Mutating a minibinder against Shewanella glutamyl-tRNA reductase

Target, glutamyl-tRNA reductase from Shewanella: MNSKRSNEAVHDGSDLWLINEAIDLCQAGQLFYSQATKGAIDYNIKRIFGHMAEVRKGMLSRLTALFKQVEPRYPRVVESIGHLTPPLSPYYAEAEKAMAQNRMTKAIKVLIAAEQYVLSRLKLAAKRANSQRVTRQLAEGIAWLQISCDSMKNLPLNE

Starting binder: SNPRLDAILKKFDTDPEEAYKELQALRAEAIKKGDKELAFNAKKYLYYAKGYYPDLGLPEVEQ

Computed backbone of the complex, before any changes:
């Protein structure tokens, strides 16, 4: 389908903000899940956490490459982004606390909420992106994260 | 690779709403047959289509 974004050329620099938000979200999750999978004992939880980390690693590689390809055209936007400190996700902190207390069911419920938030932000970014190349990369990441989130929701959890 | 899946994915270039319907049907058939790989791939592409065509109001992916 052809693009519906009539102002794409005028707003190419705005995609850098969308790419940066996606990178920040992926970095936070990749850090959390890469550590969480190491500590998980349950095979299905360990596998799902590993997949969450691997999806984010792949997304980060592609999004970082896109950022580097676009950034030379918009040095003022890059400078503005560089002044921002990415916020820490309170979801991952709460999940870590629950895991430290051996409350895995609570941790998984918190992580499902975290992933729903991440997916909502990525979907909004895909909708707002001016470049189809950016939209394709975001849609690919969304698809894999949604699959992983469905798997997490289907875990047989004991209360 | 499934030839029917490939044809559906190609149809997204010209009629994404119809291609989505055909993909839903292919997934339902794959589930009924126990073809887990095809069911998984179809589900993934349903999610991809929703992200790529956010303004088309494509139906939710069934669980």

All structures and changes in binding described here come from computation, not from measurement.

1. Binder Gly51, in helix 3 of the starting design, only grazes target Ala126, Thr135 and Ala139. Is the Gly51→Tyr mutant likely to gain or lose affinity for the target? Result: It is predicted to gain affinity, and it becomes the parent, the best design so far, on which further mutations are made. Tyr51 hydrogen-bonds to target Lys123 and packs against Lys123, Ala139 and Ile142. The ring probably fills space that glycine leaves empty, while its hydroxyl offers a polar partner at the edge.

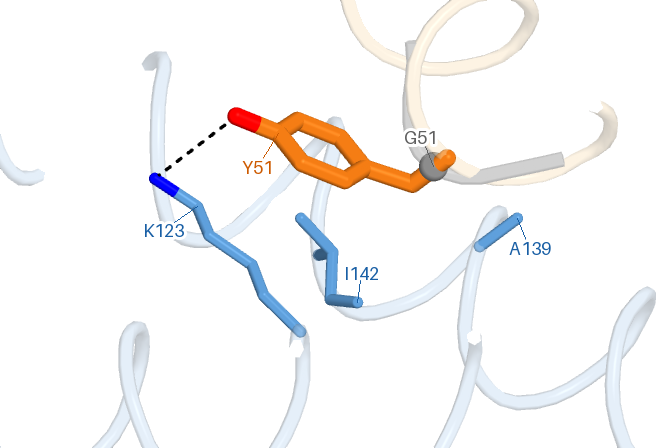
Gly51→Tyr beside target Lys123, Ala139 and Ile142, with the old residue in gray, the new one in orange and target residues in blue. In every panel, a dashed line is a polar contact in that particular model; the text counts only contacts that most of the models share.

2. Binder Lys44, in helix 3, rests on target Trp144, while binder Tyr51 touches target Lys123, Ala139 and Ile142. Does Lys44→Asn + Tyr51→Phe make this binder stickier to the target? Result: No, it is predicted to be far less sticky, and the parent stays. No reliable bound structure emerges. Phenylalanine lacks tyrosine's hydroxyl, and asparagine lacks the long carbon chain that lysine can lay against a ring. Either loss could matter, and this pair cannot separate them.

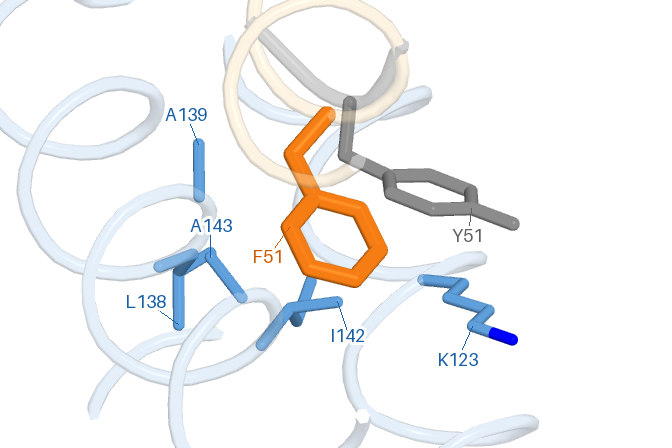
Tyr51→Phe overlaid on the parent's pose, with target Lys123, Leu138, Ala139, Ile142 and Ala143.

3. Lys44→Arg changes the binder side chain lying against target Trp144 while keeping its positive charge. Relative to the parent, is this mutant a tighter or a looser binder? Result: Much looser in the prediction, so it is set aside. Arg44 still meets Trp144 and also reaches target Ile147, but binder Pro54 loses its contact with target Lys127. The bulkier side chain may shift how this particular parent sits, gaining contact in one place at a cost in another.

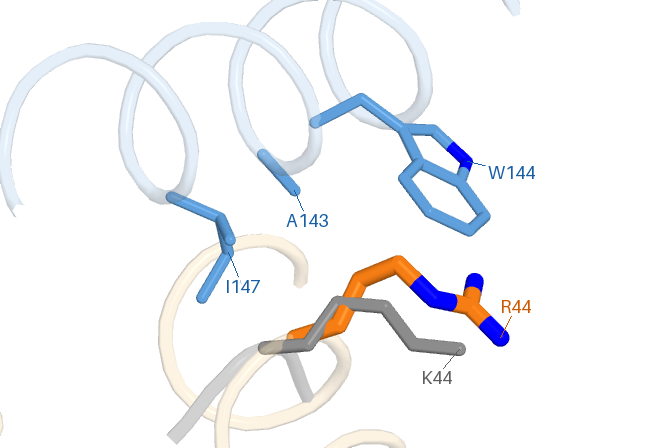
Lys44→Arg with target Ala143, Trp144 and Ile147.

4. Binder Asn41 lies in helix 3 and has no lasting contact with the target. Would the Asn41→Asp mutant bind more weakly than the parent, or more strongly? Result: Probably neither; predicted binding is roughly equal, and the parent is kept. Asp41 also stays clear of the target, which may be why adding a negative charge here has so little effect.

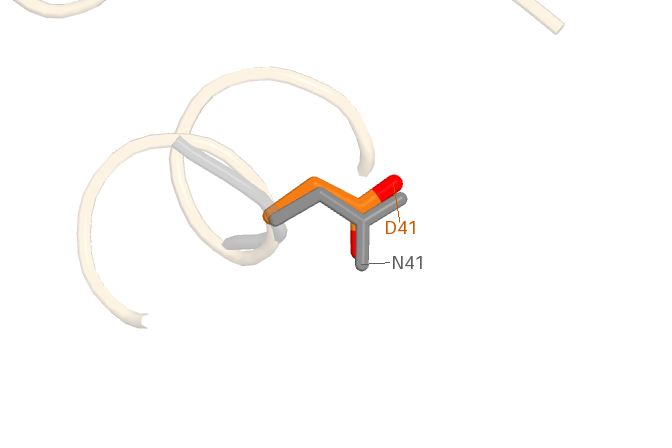
Asn41→Asp, with no target residue near enough to be drawn.

5. Binder Ala42, also in helix 3, has no consistent partner on the target. Should you prioritize Ala42→Ser when choosing which binders to make? Result: There is no particular reason to; computed binding is essentially unchanged, and the mutation is not carried forward. Ser42 finds no partner either. Exchanging one small side chain for another outside the contact surface appears to be tolerated.

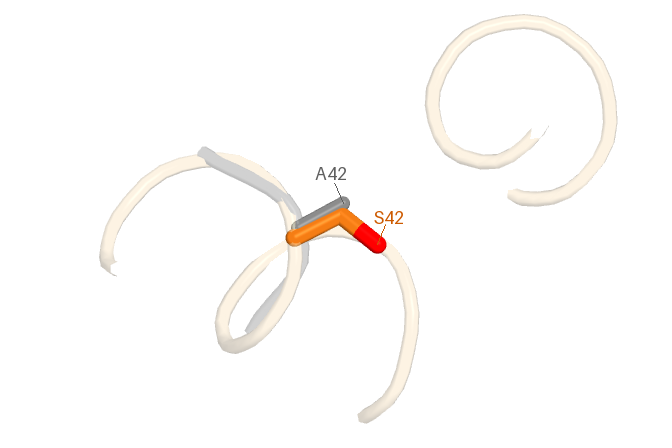
Ala42→Ser, with no target residue within drawing range.

6. Binder Tyr52, at the end of helix 3, hydrogen-bonds to target Gln132 and lies against Gln132, Thr135 and Arg136. Might the Tyr52→Arg mutant be expected to bind more poorly? Result: Yes, far poorer binding is expected, and the parent stands. The mutant cannot be placed on the target with confidence. A plausible reason is that it gives up a flat packing surface and brings a positive charge close to target Arg136.

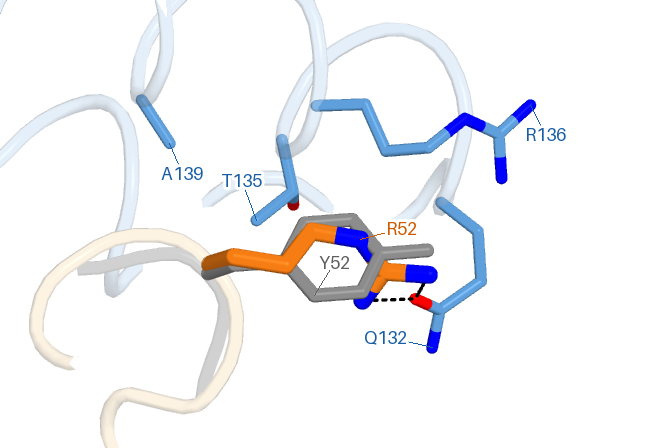
Tyr52→Arg with target Gln132, Thr135, Arg136 and Ala139.

7. Binder Tyr51 covers target Ala139 and Ile142, and both packs against and hydrogen-bonds to target Lys123. Is the Tyr51→Lys mutant likely to gain or lose affinity? Result: It is predicted to lose a great deal and is dropped. Its bound arrangement is too uncertain to assign contacts. A flexible lysine probably covers this nonpolar patch less well than a ring does, and its charge may repel Lys123.

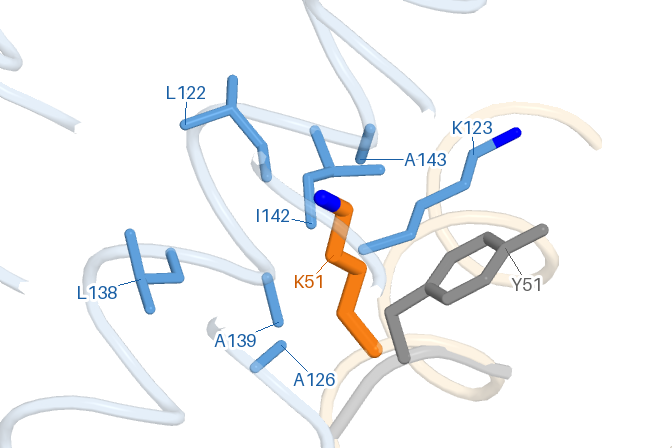
Tyr51→Lys overlaid on the parent's pose, among target residues including Lys123, Ala126, Ala139 and Ile142.

8. Binder Tyr52 engages target Gln132, Thr135 and Arg136. Binder Asp55, in the loop after helix 3, forms a salt bridge with target Arg5 in this parent. Does Tyr52→Leu + Asp55→Ser make the binder stickier? Result: No, it is modelled as much less sticky, and neither mutation is kept. No trustworthy pose is found. Leucine's side chain cannot hydrogen-bond and serine has no charge for a salt bridge, so either change, or both, could be responsible.

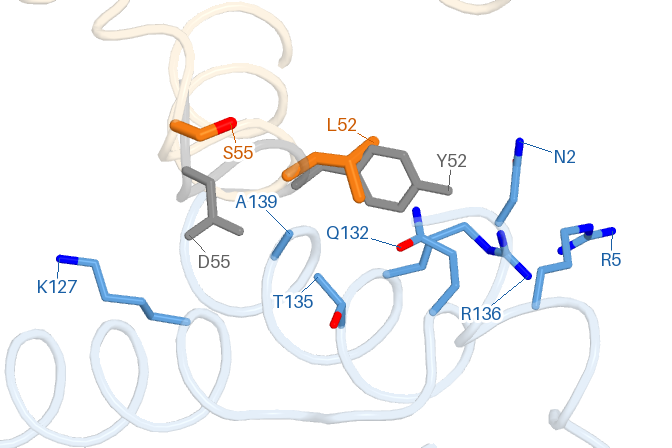
Tyr52→Leu + Asp55→Ser with target residues including Arg5, Lys127, Gln132, Thr135 and Arg136.

9. Binder Lys43, in helix 3, leans on target Ile147 and forms a salt bridge with target Asp150. Relative to the parent, is the Lys43→Met mutant a tighter or a looser binder? Result: Far looser, by prediction, so Lys43 stays. The model settles on no dependable complex. Methionine offers a similarly long, flexible chain without the charge, which suggests that pairing with Asp150 is the important part of lysine's role.

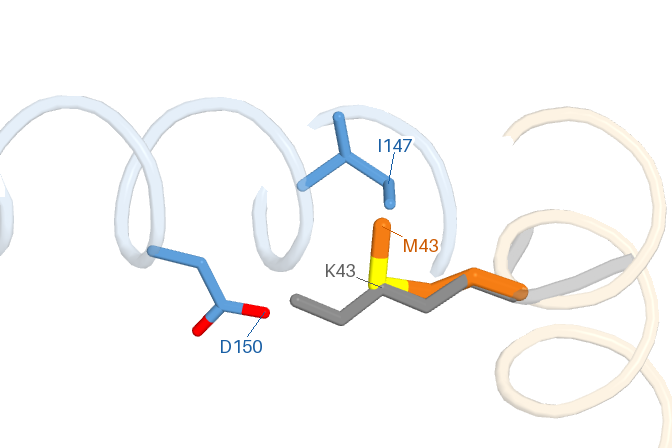
Lys43→Met overlaid on the parent's pose, with target Ile147 and Asp150.

10. Binder Tyr51 sits against target Lys123, Ala139 and Ile142, and binder Asp55 pairs with target Arg5. Would the Tyr51→Trp + Asp55→Thr mutant bind more weakly than the parent, or more strongly? Result: Much more weakly, the prediction says, and the parent is unchanged. Where the mutant would sit is unclear. The larger ring may fit this parent badly, or losing the charge of Asp55 may be costly; the two effects are not separated here.

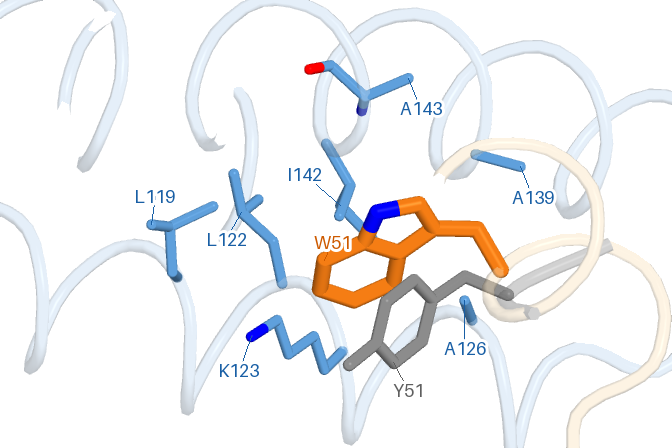
Tyr51→Trp overlaid on the parent's pose, among target residues including Leu122, Lys123, Ala139 and Ile142.

11. Binder Lys44 contacts target Trp144, and binder Asp55 still has target Arg5 as its charged partner. Should you prioritize Lys44→Gln + Asp55→His when choosing which binders to make? Result: No, deprioritize it; predicted binding falls sharply, and the parent remains. There is no reliable pose to inspect. Glutamine removes a positive charge that could favor the tryptophan ring, and histidine removes the negative charge facing Arg5. Either might contribute.

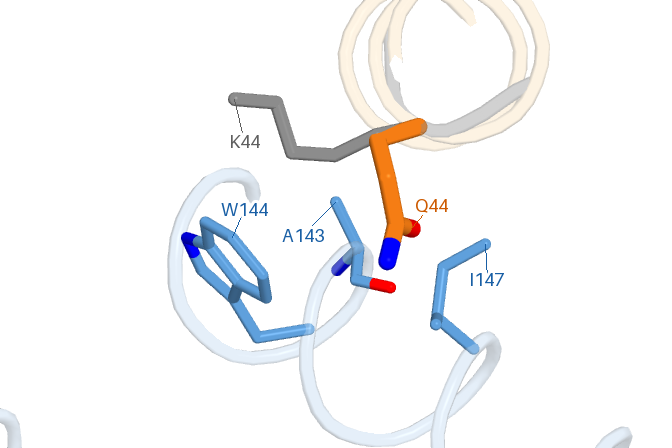
Lys44→Gln overlaid on the parent's pose, with target Ala143, Trp144 and Ile147.

12. Binder Pro54, in the loop after helix 3, rests against target Lys127. Might the Pro54→Ala mutant be expected to bind more poorly? Result: No; it is predicted to bind better and becomes the parent, now carrying Tyr51 and Ala54. Ala54 touches the same Lys127, so the contacts do not explain the gain. Proline restricts the backbone, and removing it may let the loop settle more comfortably.

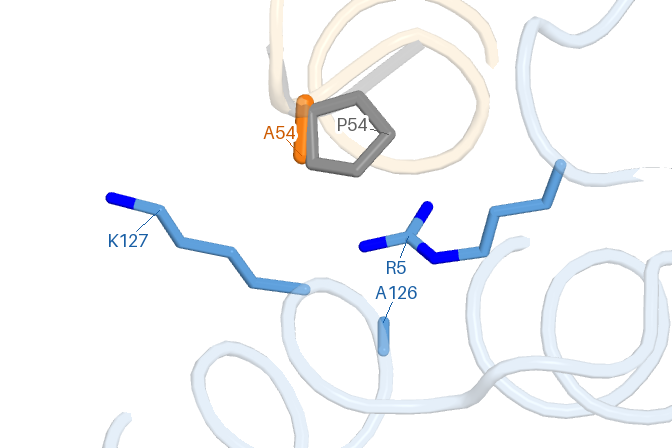
Pro54→Ala with target Arg5, Ala126 and Lys127.

13. In binder helix 3, Lys44 lies on target Trp144, whereas Ala49 makes no persistent target contact. Is the Lys44→Arg + Ala49→Tyr mutant likely to gain or lose affinity? Result: A gain is predicted, and both mutations join the parent. Arg44 stays on Trp144 and Tyr49 has no steady hold on the target, so the contacts offer no clear reason. Lys44→Arg alone fares badly in mutant 3, which has Pro54 and Ala49. Its effect may depend on those surroundings, or Tyr49 may help indirectly, but neither new mutation can be credited alone.

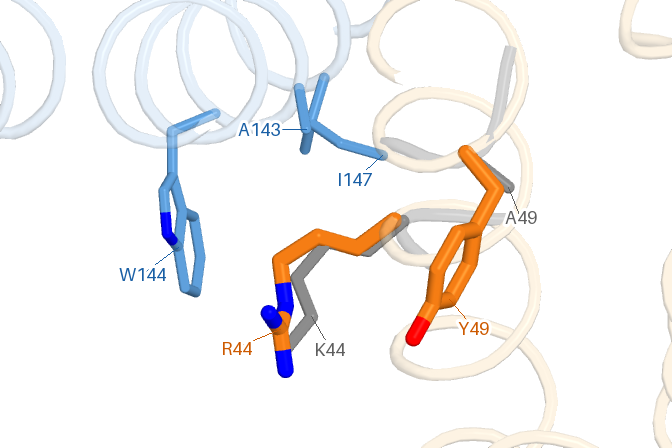
Lys44→Arg + Ala49→Tyr with target Ala143, Trp144 and Ile147.

14. Binder Phe40, in helix 3, presses against target Trp144 and Ile147. Does Phe40→Ile make the binder stickier? Result: No, it is computed to be about equally sticky, and Phe40 is retained. Ile40 only brushes Ile147, but binder Arg44 picks up contacts with target Ala143 and Ile147. Arginine, one helical turn away, may make up for the packing that the smaller side chain gives up.

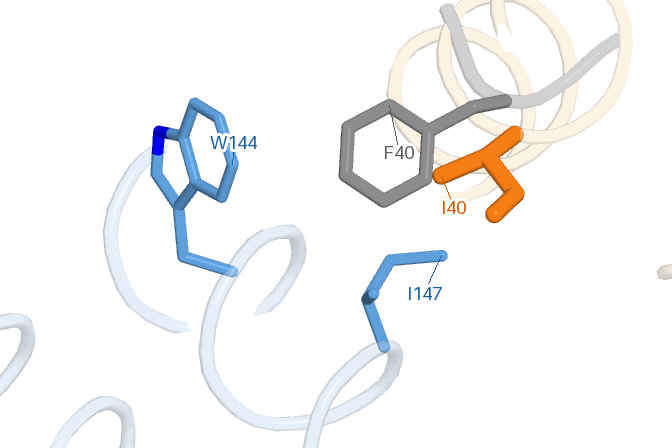
Phe40→Ile with target Trp144 and Ile147.

15. In the current parent, binder Tyr51 hydrogen-bonds to target Lys123 and packs against Lys123 and Ile142. Relative to this parent, is the Tyr51→Trp mutant a tighter or a looser binder? Result: Neither; predicted affinity roughly matches, and Tyr51 stays. Trp51 keeps both packing partners without the hydrogen bond, suggesting that a large ring can suffice here. This casts some suspicion on Asp55→Thr in mutant 10, although the parents differ.

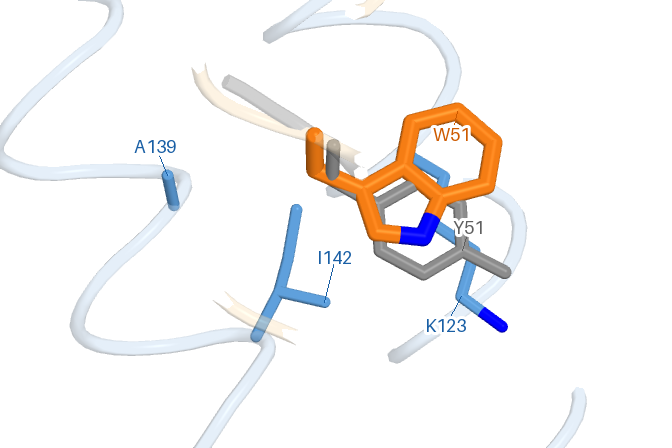
Tyr51→Trp with target Lys123, Ala139 and Ile142.

16. Binder Asp13, in helix 1, has no regular contact with the target, while binder Arg44 lies against target Trp144. Would the Asp13→Gln + Arg44→Asn mutant bind more weakly than the parent, or more strongly? Result: Far weaker binding is predicted, and both mutations are discarded. Gln13 remains off the interface and Asn44 touches target Trp144 and Ile147, but binder Tyr47 no longer packs against target Asp150. A short, neutral residue at position 44 may alter how helix 3 sits, though an indirect effect of Gln13 cannot be excluded.

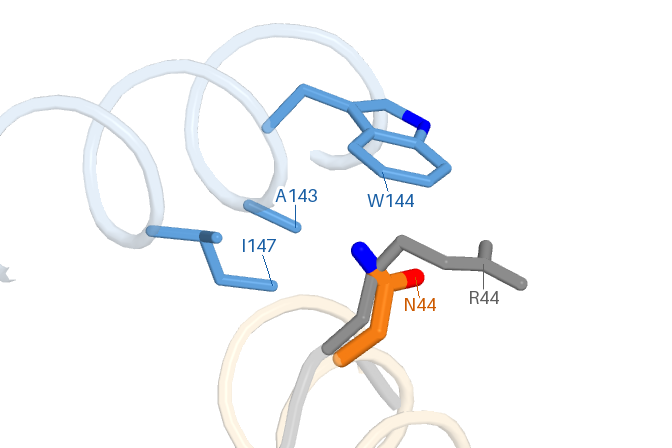
Arg44→Asn with target Ala143, Trp144 and Ile147.

The best design overall is mutant 13, which carries Lys44→Arg + Ala49→Tyr + Gly51→Tyr + Pro54→Ala. It is predicted to bind far better than the starting design, and its interface is modelled with confidence.

Final binder: SNPRLDAILKKFDTDPEEAYKELQALRAEAIKKGDKELAFNAKRYLYYYKYYYADLGLPEVEQ

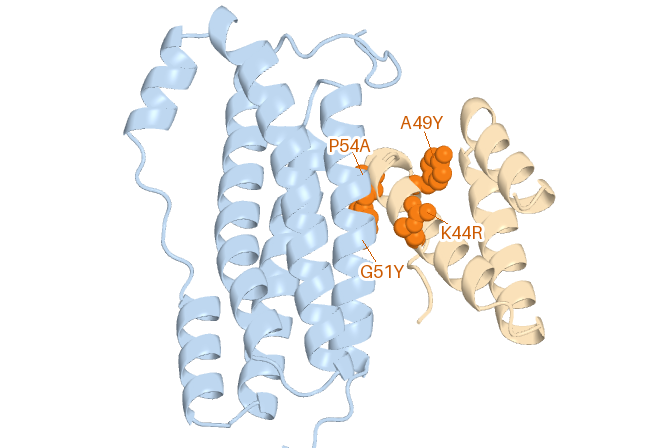
The whole final complex, with the target in pale blue, the binder in pale orange and the side chains that differ from the start as orange spheres.

The predictions favor a binder that lays the aromatic face of helix 3 along the target's helical surface from Lys123 to Asp150. At binder position 51 they favor a large ring against target Lys123 and Ile142: tyrosine beats glycine and lysine, and tryptophan does about as well in the final design. At position 52 they favor tyrosine, which hydrogen-bonds to target Gln132 and covers Thr135 and Arg136. Binder Tyr47 meets target Ala143, Gln146, Ile147 and Asp150, and binder Tyr48 meets target Arg136, Ala139 and Glu140, though neither tyrosine is tested by mutation.

Toward the other end of the helix, the predictions favor a positive charge at binder position 43 to pair with target Asp150. Beside target Trp144 they favor a long, positive side chain at position 44, with arginine succeeding only alongside Tyr49 and Ala54. Hydrophobic position 40 accepts phenylalanine or isoleucine, and in the loop alanine is preferred to proline at 54. The conservative changes tried at 41 and 42 make little difference.

The predictions argue against neutralizing binder Lys43, and against placing positive side chains at 51 or 52, next to target Lys123 and Arg136. Neutral amides at position 44 and replacements of binder Asp55 also call for caution: every mutant carrying one is predicted to bind far worse, although each has a second mutation that could be the cause.